# Fitting a minibinder to ribosomal protein uL1

How do you grip a surface that has so few large greasy side chains? This site on the large ribosomal subunit protein uL1 from Tropheryma whipplei is rich in glycine, alanine and proline, interspersed with methionines and polar residues. A binder has to cover shallow patches and exposed backbone while accommodating nearby charges.

Target sequence: MTKRSKAYRSAVTSIASDKLYPVEDAIGLVKETAYAKIDSAFEVALKLGIDPRKTDQLVRGVVMLPHGTGKAVRVVVFATGPSAQAALDSGASEVGGSDLVARVADGYVDFDVAISTPELMAQVGQLGRVLGPRGLMPNPKTGTVTADVGKAVKDALGGRIEFKTDKHANIHFVIGKTSFSVESLSENLSVALDEINRARPQKHKGRYIKKMFFSSTFGPSVRVALA

Starting minibinder, 86 residues: MLEKALDAFAEAYVEYVAEEEGITDEEKKEEIKRKFRENMEKLRKGKTPKEFLEFVKDLAEQFMDFYDPDVFVEVLELFEEEAEEQ

Backbone model:
């Protein structure tokens, strides 16, 4: 961020320097001080008290946010018969068999997740050169090759986020958009923090979460009181 | 000879899927294998025998690249043996 707007400078003056804000107050302040005319991501940063050089202290996991992230997710499913109907009922954007395979082979890649039944991978497998470079190839390891496509669609739509420590012992993640209600952001945060706490290394001693910050993509950072 | 390679491919794939999905029911594994093999047979349509062999060899290479090289390397060797006999 190289230059700040008049709106940003005005927003920053409303934030008390070095003050710790309770969670709901901090959420409100970030929403109030978000400048952009677009609905910005609501971001959380945690500073952990781990040693990031030790592999047994690294923290990683996934969590399903109850209110989602606000990011529209387009899910396509390779399925036929009853599985195809189950995928549609669960919210898939498109479902098909060999016809969908042909469309993807011809360059249709305007989706975020692809799911397939195991038996259709005989046909879907040919898409590896198209989908592989984009990270869209269905895989049993990620739950995107499965007989239960309805569940897989719901999981893909349900606000899955990944968290992992960086080389500075920080975790960064999104809990929604600035347009989300304070209540929705608070609940998403609570669920994420619960999962991060469960991921605490067994051998770690001392204070686990040292600092927490909230920000919007284009707005100022707000330091949050740890309760 | 080709049928042996196709059967090995389906077996390797089903073993991989079952391991990753935690499937232990042998009847369920066999159903997946049978349906996968049926879908492979549909890929013959519109291809000469040589074109089909090249297509399924490429498919095995894709699975090797994206899933587990060790699981599918023997399968690829069987397809390469079949190609040499053509």
């Amino acid at each position: 961020m190289t230059k700040r707007s008049k709106a940003y400078r005005s927003a920053v003056t409303s934030i008390a320097s070095d003050k710790l804000y309770p969670v709901e107050d901090a959420i409100g302040l970030v929403k109030e001080t978000a400048y952009a005319k677009i609905d910005s991501a609501f971001e959380v940063a945690l500073k952990l008290g781990i040693d990031p050089r030790k592999t047994d202290q690294l923290v990683r996991g996934v969590v399903m946010l109850p209110h989602g992230t606000g990011k529209a997710v387009r899910v396509v499913v390779f399925a036929t018969g009853p599985s195809a109907q189950a995928a549609l009922d669960s919210g898939a954007s498109e479902v098909g068999g060999s016809d969908l395979v042909a469309r993807v082979a011809d360059g249709y890649v305007d989706f975020d997740v692809a799911i397939s039944t195991p038996e259709l991978m005989a046909q879907v497998g040919q898409l590896g050169r198209v989908l592989g470079p984009r990270g869209l190839m269905p895989n049993p390891k990620t739950g995107t090759v499965t007989a239960d496509v309805g569940k897989a669609v719901k999981d893909a739509l349900g606000g899955r986020i990944e968290f992992k420590t960086d080389k500075h012992a920080n975790i960064h993640f999104v809990i929604g958009k600035t347009s989300f209600s304070v209540e929705s952001l608070s609940e998403n945060l609570s669920v994420a923090l619960d999962e991060i706490n469960r991921a605490r290394p067994q051998k770690h001693k001392g204070r686990y979460i040292k600092k927490m910050f909230f920000s919007s993509t284009f707005g100022p950072s707000v330091r949050v009181a740890l309760a | 000879m080709l049928e042996k390679a196709l059967d090995a491919f389906a077996e390797a794939y089903v073993e991989y899927v079952a391991e990753e999905e935690g499937i232990t029911d042998e009847e369920k594994k066999e159903e997946i294998k049978r349906k996968f093999r049926e879908n492979m047979e549909k890929l013959r349509k519109g291809k000469t025998p040589k074109e089909f062999l090249e297509f399924v060899k490429d498919l095995a290479e894709q699975f090797m690249d994206f899933y587990d090289p060790d699981v599918f390397v023997e399968v690829l060797e069987l397809f390469e043996e079949e190609a040499e006999e053509q």

All structures and binding outcomes here are computed, and none has been checked by experiment.

Three binder helices face the site. Residues numbered 118 and above belong to the target, and lower numbers to the binder. Each design is made from, and compared with, the best so far, called the working design.

## F to Y at position 55

F55, in helix 3, rests against the target's Q126. The modeled complex suggests that tyrosine here loosens binding. The variant has no reliable pose, so we can only guess that the added hydroxyl is awkward to accommodate.

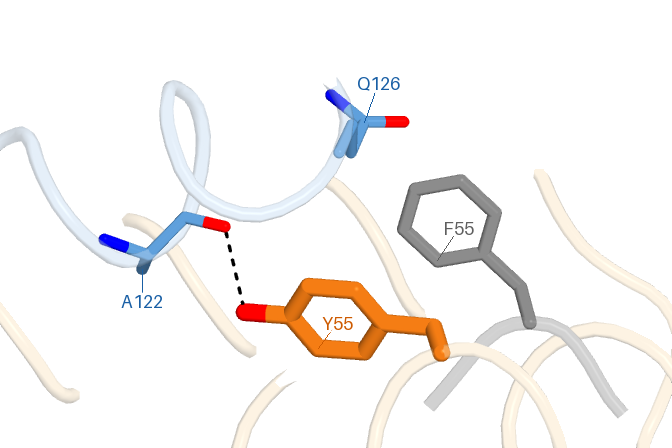
F to Y at position 55 beside target A122 and Q126, with the old side chain gray, the new one orange and target residues blue. Only one of the repeated predictions is pictured each time, with dashes for its possible hydrogen bonds; the text counts only contacts that most of the models share.

## E to Q at position 20, F to N at position 66

E20, in helix 1, lies against the target's P140 and K141. F66, in helix 3, covers G128, G132 and M137, and its backbone hydrogen-bonds to N139.

For binding, the pair is predicted to be highly detrimental. No convincing complex emerges. Losing a negative charge near lysine could matter, as could losing a ring that lies over glycines, but the effects cannot be separated.

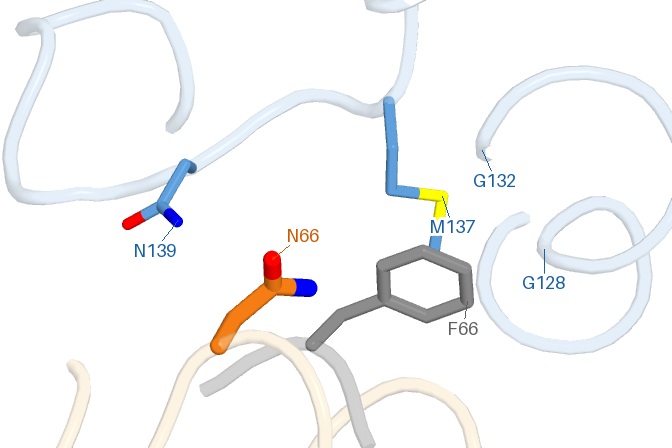
F to N at position 66, laid onto the earlier pose, with target G128, G132, M137 and N139.

## Q to M at position 62, Y to W at position 67

Q62, in helix 3, touches the target's R129 and hydrogen-bonds to its backbone. Y67 bonds to the backbone of P138 and leans on N139 and P140.

With both substitutions, predicted binding deteriorates. The placement becomes uncertain. Tryptophan is bulkier than tyrosine and lacks its hydroxyl, which may hurt, though methionine could also be responsible.

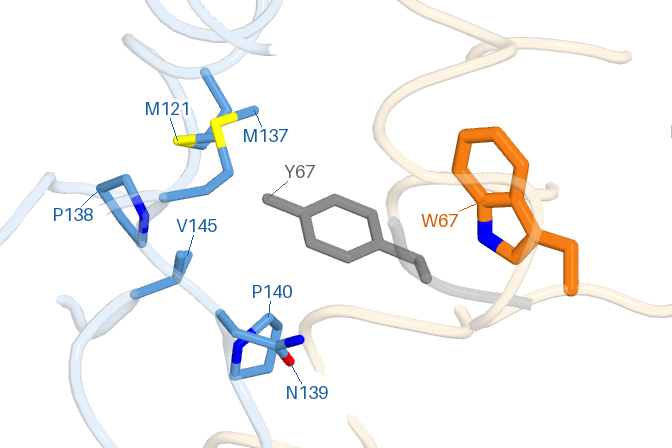
Y to W at position 67, laid onto the earlier pose, with target M121, M137 through P140, and V145.

## Q to T at position 62

Here Q62, with its hold on the target's R129, changes alone. This design is expected to bind more strongly than the starting one, and it becomes the working design.

T62 only grazes G125, G128 and M137, and binder D58 loses its salt bridge to R129. The contacts do not explain the gain, though a shorter side chain may sit more comfortably opposite the glycines.

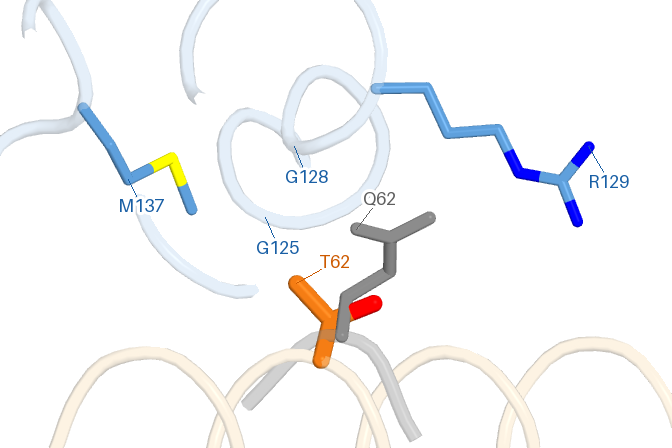
Q to T at position 62, with target G125, G128, R129 and M137.

## V to M at position 17, E to D at position 20

In helix 1, V17 touches the target's P118, while E20 meets P140 and K141. The model suggests that these substitutions greatly loosen binding.

It finds no dependable pose. Aspartate keeps the charge but has less reach, and methionine may crowd the proline. Either could be at fault.

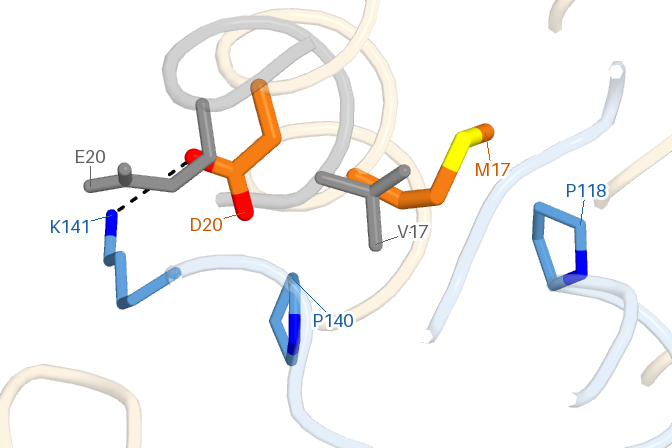
V to M at position 17 and E to D at position 20, with target P118, P140 and K141.

## F to A at position 36

F36 extends from helix 2 across the target's E119, M121 and A122. For binding, alanine is predicted to be severely detrimental. The binder has no well-defined placement, probably because a methyl group cannot fill the space left by the ring.

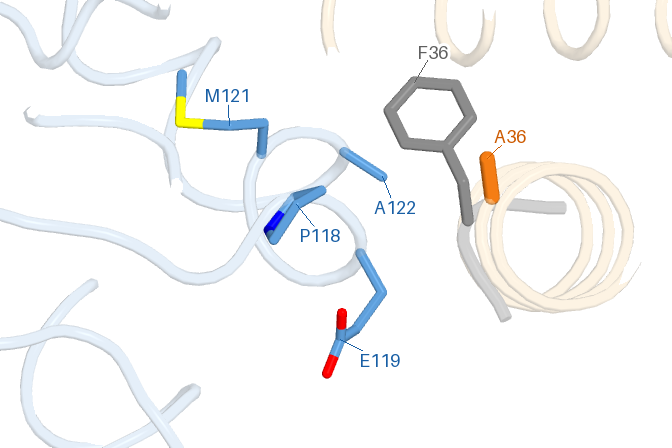
F to A at position 36, laid onto the earlier pose, with target P118, E119, M121 and A122.

## K to G at position 35

K35, in helix 2, lies against the target's E119. With glycine in its place, predicted binding improves, and the substitution joins T62 in the working design.

G35 scarcely reaches E119, and F36 loses touch with it. Binder N39, however, now contacts L120 and hydrogen-bonds to Q123. Removing the lysine may let the helix settle differently, outweighing any attraction between the opposite charges.

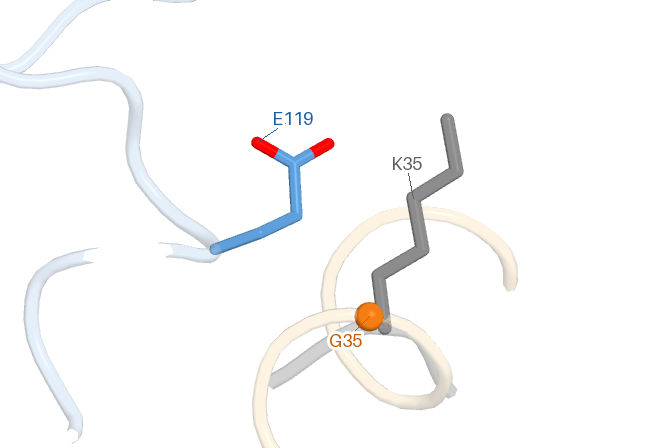
K to G at position 35, with target E119.

## F to Q at position 36

F36 now rests on the target's M121 and A122. The glutamine design is expected to bind much more weakly than the working design. It yields no trustworthy pose. Glutamine offers more length than alanine, but its polar amide is probably a poor cover for this nonpolar patch.

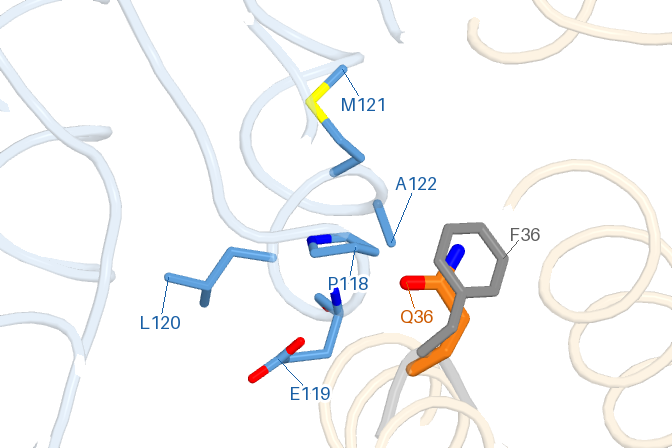
F to Q at position 36, with target P118 through A122.

## F to I at position 36

The same ring over the target's M121 and A122 gives way to a branched hydrocarbon. The modeled complex suggests that this loosens binding sharply.

I36 reaches only A122. Binder L43 also picks up A122, while N39 loses L120. Alongside alanine and glutamine, this result implies that the position needs phenylalanine's size and shape as well as its nonpolar character.

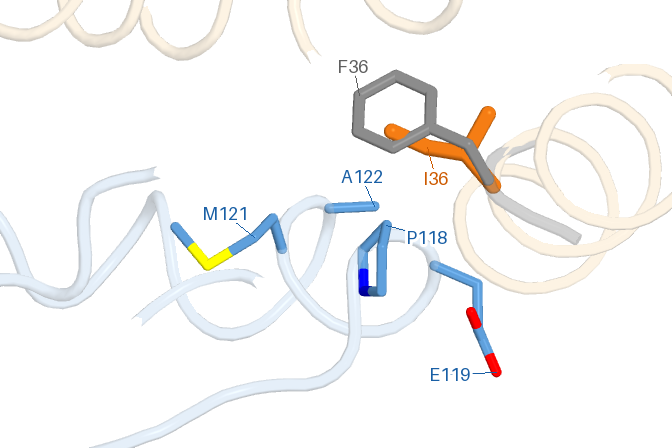
F to I at position 36, with target P118, E119, M121 and A122.

## I to A at position 32

I32, a helical turn before F36, sits against the target's P118. For binding, alanine here is predicted to be very detrimental.

A32 merely brushes E119, and F36 regains its own E119 contact. The likely cost is uncovering P118, whose hydrocarbon ring suits a substantial nonpolar partner.

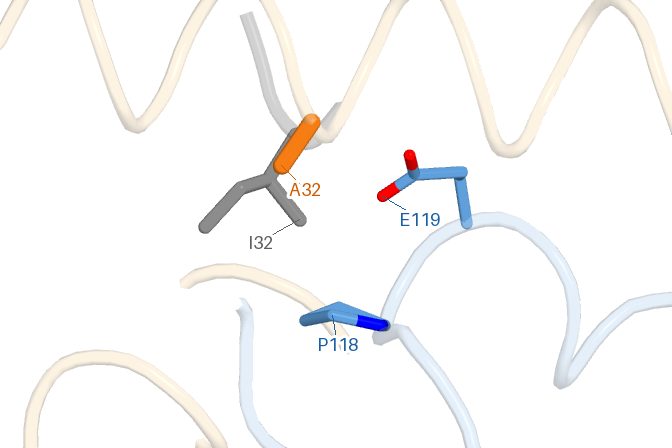
I to A at position 32, with target P118 and E119.

## Y to N at position 16, F to S at position 55

Y16, in helix 1, lies on the target's P140 and K141, and F55 meets Q126. With both rings replaced, predicted binding deteriorates.

N16 makes no lasting contact, and S55 hardly touches Q126. Binder L43 and D58 move onto Q126, and T62 bonds to the G125 backbone. Meanwhile E20 loses K141, and E21 loses T146. The gains apparently fail to offset a looser helix 1 and the missing rings, though neither substitution can be blamed alone.

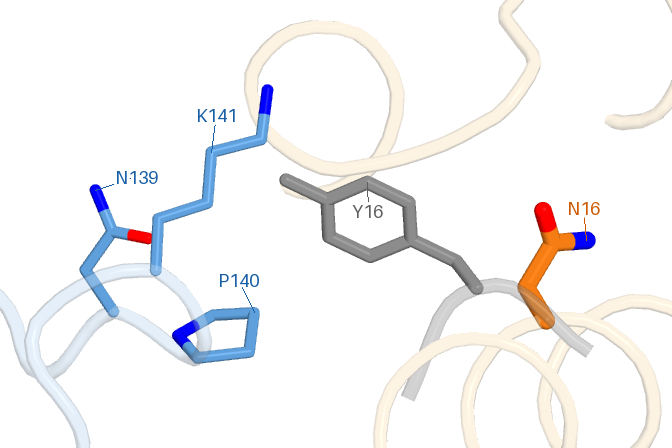
Y to N at position 16, with target N139, P140 and K141.

## L to F at position 59

L59, in helix 3, fits against the target's A122 and G125. The phenylalanine design is expected to bind far more weakly. No credible pose is found. With such small target residues opposite, the helices probably approach closely, and a rigid ring may wedge them apart.

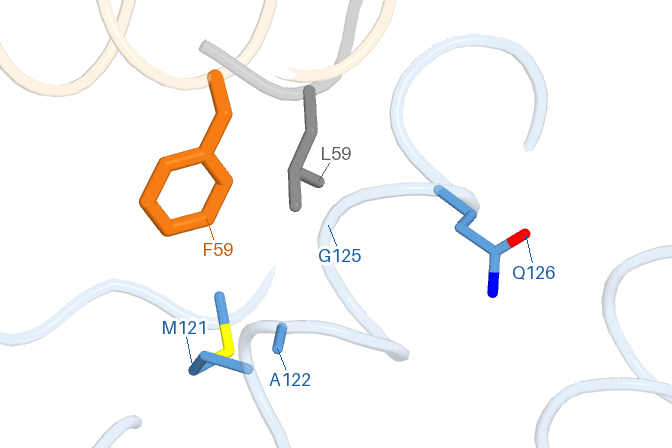
L to F at position 59, with target M121, A122, G125 and Q126.

## T to S at position 62, Y to R at position 67

T62 lightly touches the target's G125, G128 and M137. Y67 lies along N139 and P140 and bonds to the P138 backbone. Modeling suggests that this pair substantially loosens binding.

The pose is unresolved. Trading a ring for a flexible, charged chain seems the greater disruption, but serine's contribution is unknown.

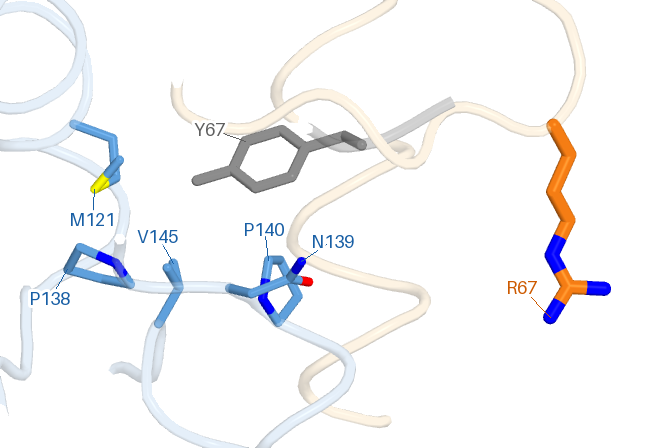
Y to R at position 67, laid onto the earlier pose, with target M121, P138 through P140, and V145.

## E to Y at position 21

E21, in helix 1, touches and hydrogen-bonds to the target's T146. For binding, tyrosine is predicted to be strongly detrimental.

Yet Y21 contacts P140, V145 and T146 and bonds to the backbones of the first two. Y67 also gains M121, while V17 loses P118. The ring may displace helix 1, but the contacts alone do not account for so large a decline.

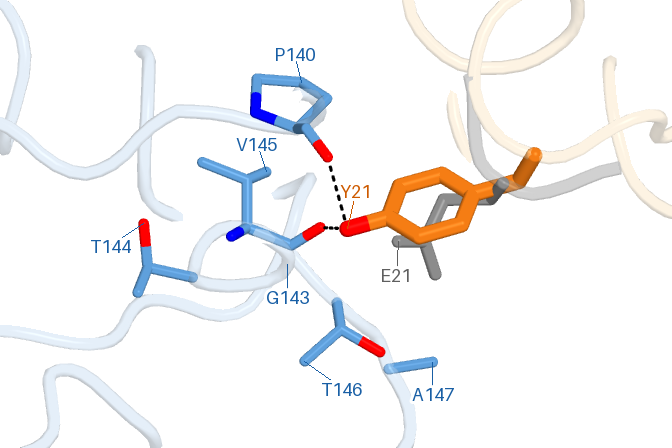
E to Y at position 21, with target P140 and G143 through A147.

## M to L at position 40, V to G at position 71

M40, in helix 2, only skims the target's A122. V71 sits in a loop with no persistent target contact. With these substitutions, predicted binding improves, and both enter the working design.

L40 rests properly on A122, while G71 stays clear of the target. F36 gains E119, F63 gains G125 and Y67 gains M121. Leucine may fit more snugly, or glycine may relax the loop, so the credit belongs to the pair.

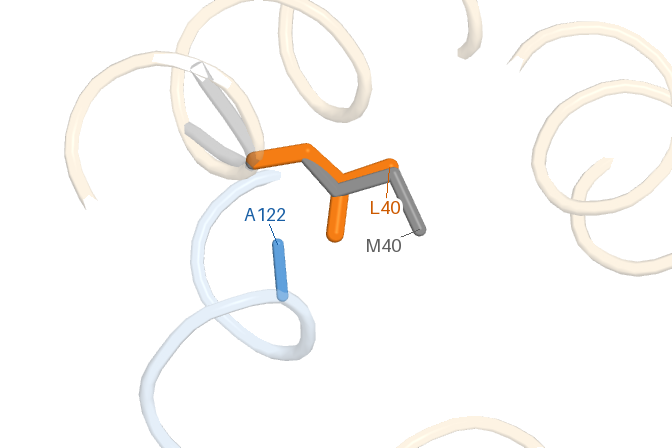
M to L at position 40, with target A122.

## L to I at position 59

L59, against the target's A122 and G125, becomes its isomer. This design is expected to bind more weakly than the working design.

I59 keeps G125 but trades A122 for Q126. Elsewhere Y16 loses K141, F36 loses E119, and E21 loses its hydrogen bond to T146. Branching nearer the backbone may shift the whole binder. As with phenylalanine, the shape seems to matter.

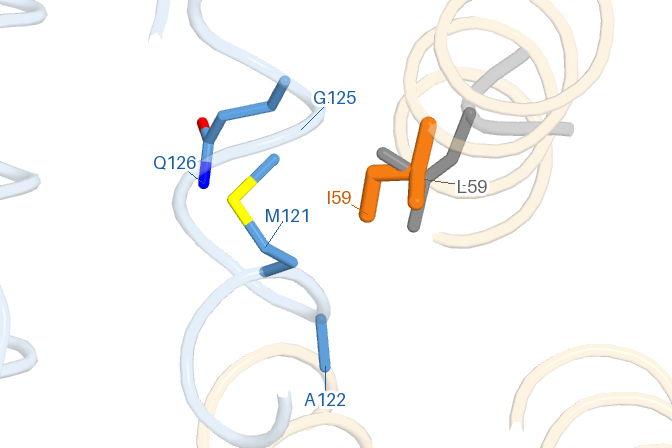
L to I at position 59, with target M121, A122, G125 and Q126.

## E to Q at position 21

E21, hydrogen-bonded to the target's T146, becomes a neutral amide. The modeled complex suggests that binding is essentially unchanged, and the working design keeps glutamate.

Q21 preserves the T146 bond and adds one to the P140 backbone. Given the tyrosine result, a slim polar side chain seems to matter more here than charge.

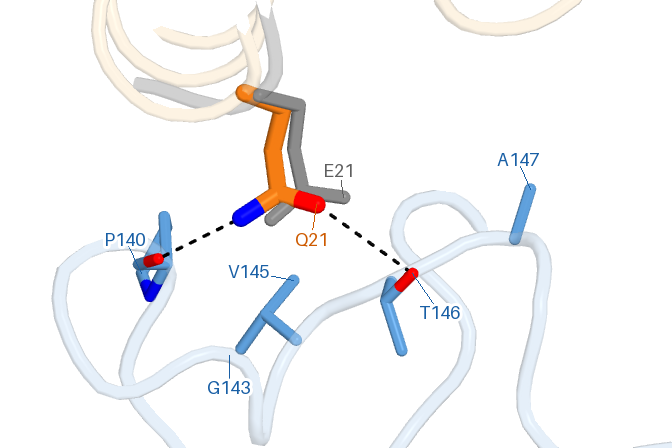
E to Q at position 21, with target P140, G143 and V145 through A147.

## F to Q at position 36, Y to L at position 67

F36 covers the target's E119, M121 and A122. Y67 contacts M121, N139 and P140 and bonds to the P138 backbone. For binding, this pair is predicted to be deeply detrimental.

No reliable complex forms in the model. Glutamine at 36 was already very costly alone, so we learn little about leucine at 67.

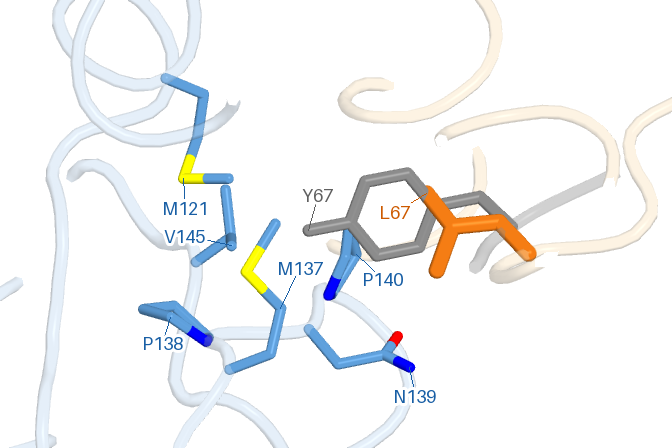
Y to L at position 67, laid onto the earlier pose, with target M121, M137 through P140, and V145.

## The final design

The best design carries Q to T at position 62, K to G at 35, M to L at 40 and V to G at 71. Its interface is modeled with confidence, and its predicted binding is far better than the starting design's.

Final sequence: MLEKALDAFAEAYVEYVAEEEGITDEEKKEEIKRGFRENLEKLRKGKTPKEFLEFVKDLAETFMDFYDPDGFVEVLELFEEEAEEQ

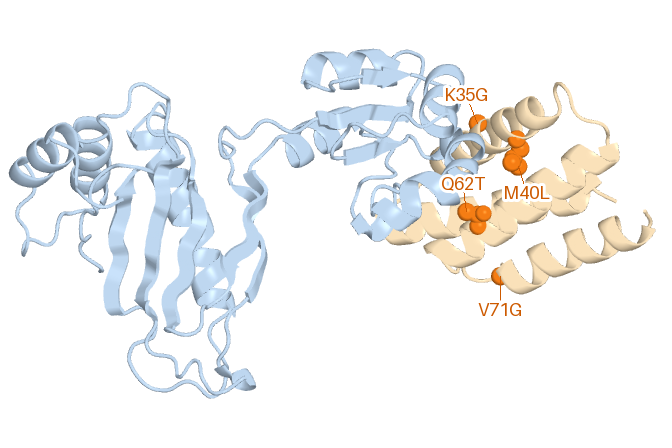
The final complex, target pale blue and binder pale orange, with side chains that differ from the start as orange spheres.

## What this target wants

The predictions favor well-fitted nonpolar side chains along the target's helical stretch from P118 to G125. The clearest preferences are phenylalanine at binder position 36, isoleucine at 32 and leucine at 59. Y13, V17, L40 and F63 complete this surface, and phenylalanine is preferred to tyrosine at 55, beside Q126.

Toward the target's G128 to K141, the favored design keeps aromatic rings at 16, 66 and 67 and glutamate at 20, though these were changed only in pairs. Hydrogen bonds run from Y13 and Y67 to target backbone, and from N39 to the E119 backbone and Q123. Position 21 takes glutamate or glutamine to meet T146.

Smaller residues are favored at 35 and 62, where glycine and threonine win out despite giving up contacts with charged target residues. The predictions argue against shrinking 32 or 36, reshaping 59, placing a bulky ring at 21, or assuming that more contacts mean a better fit.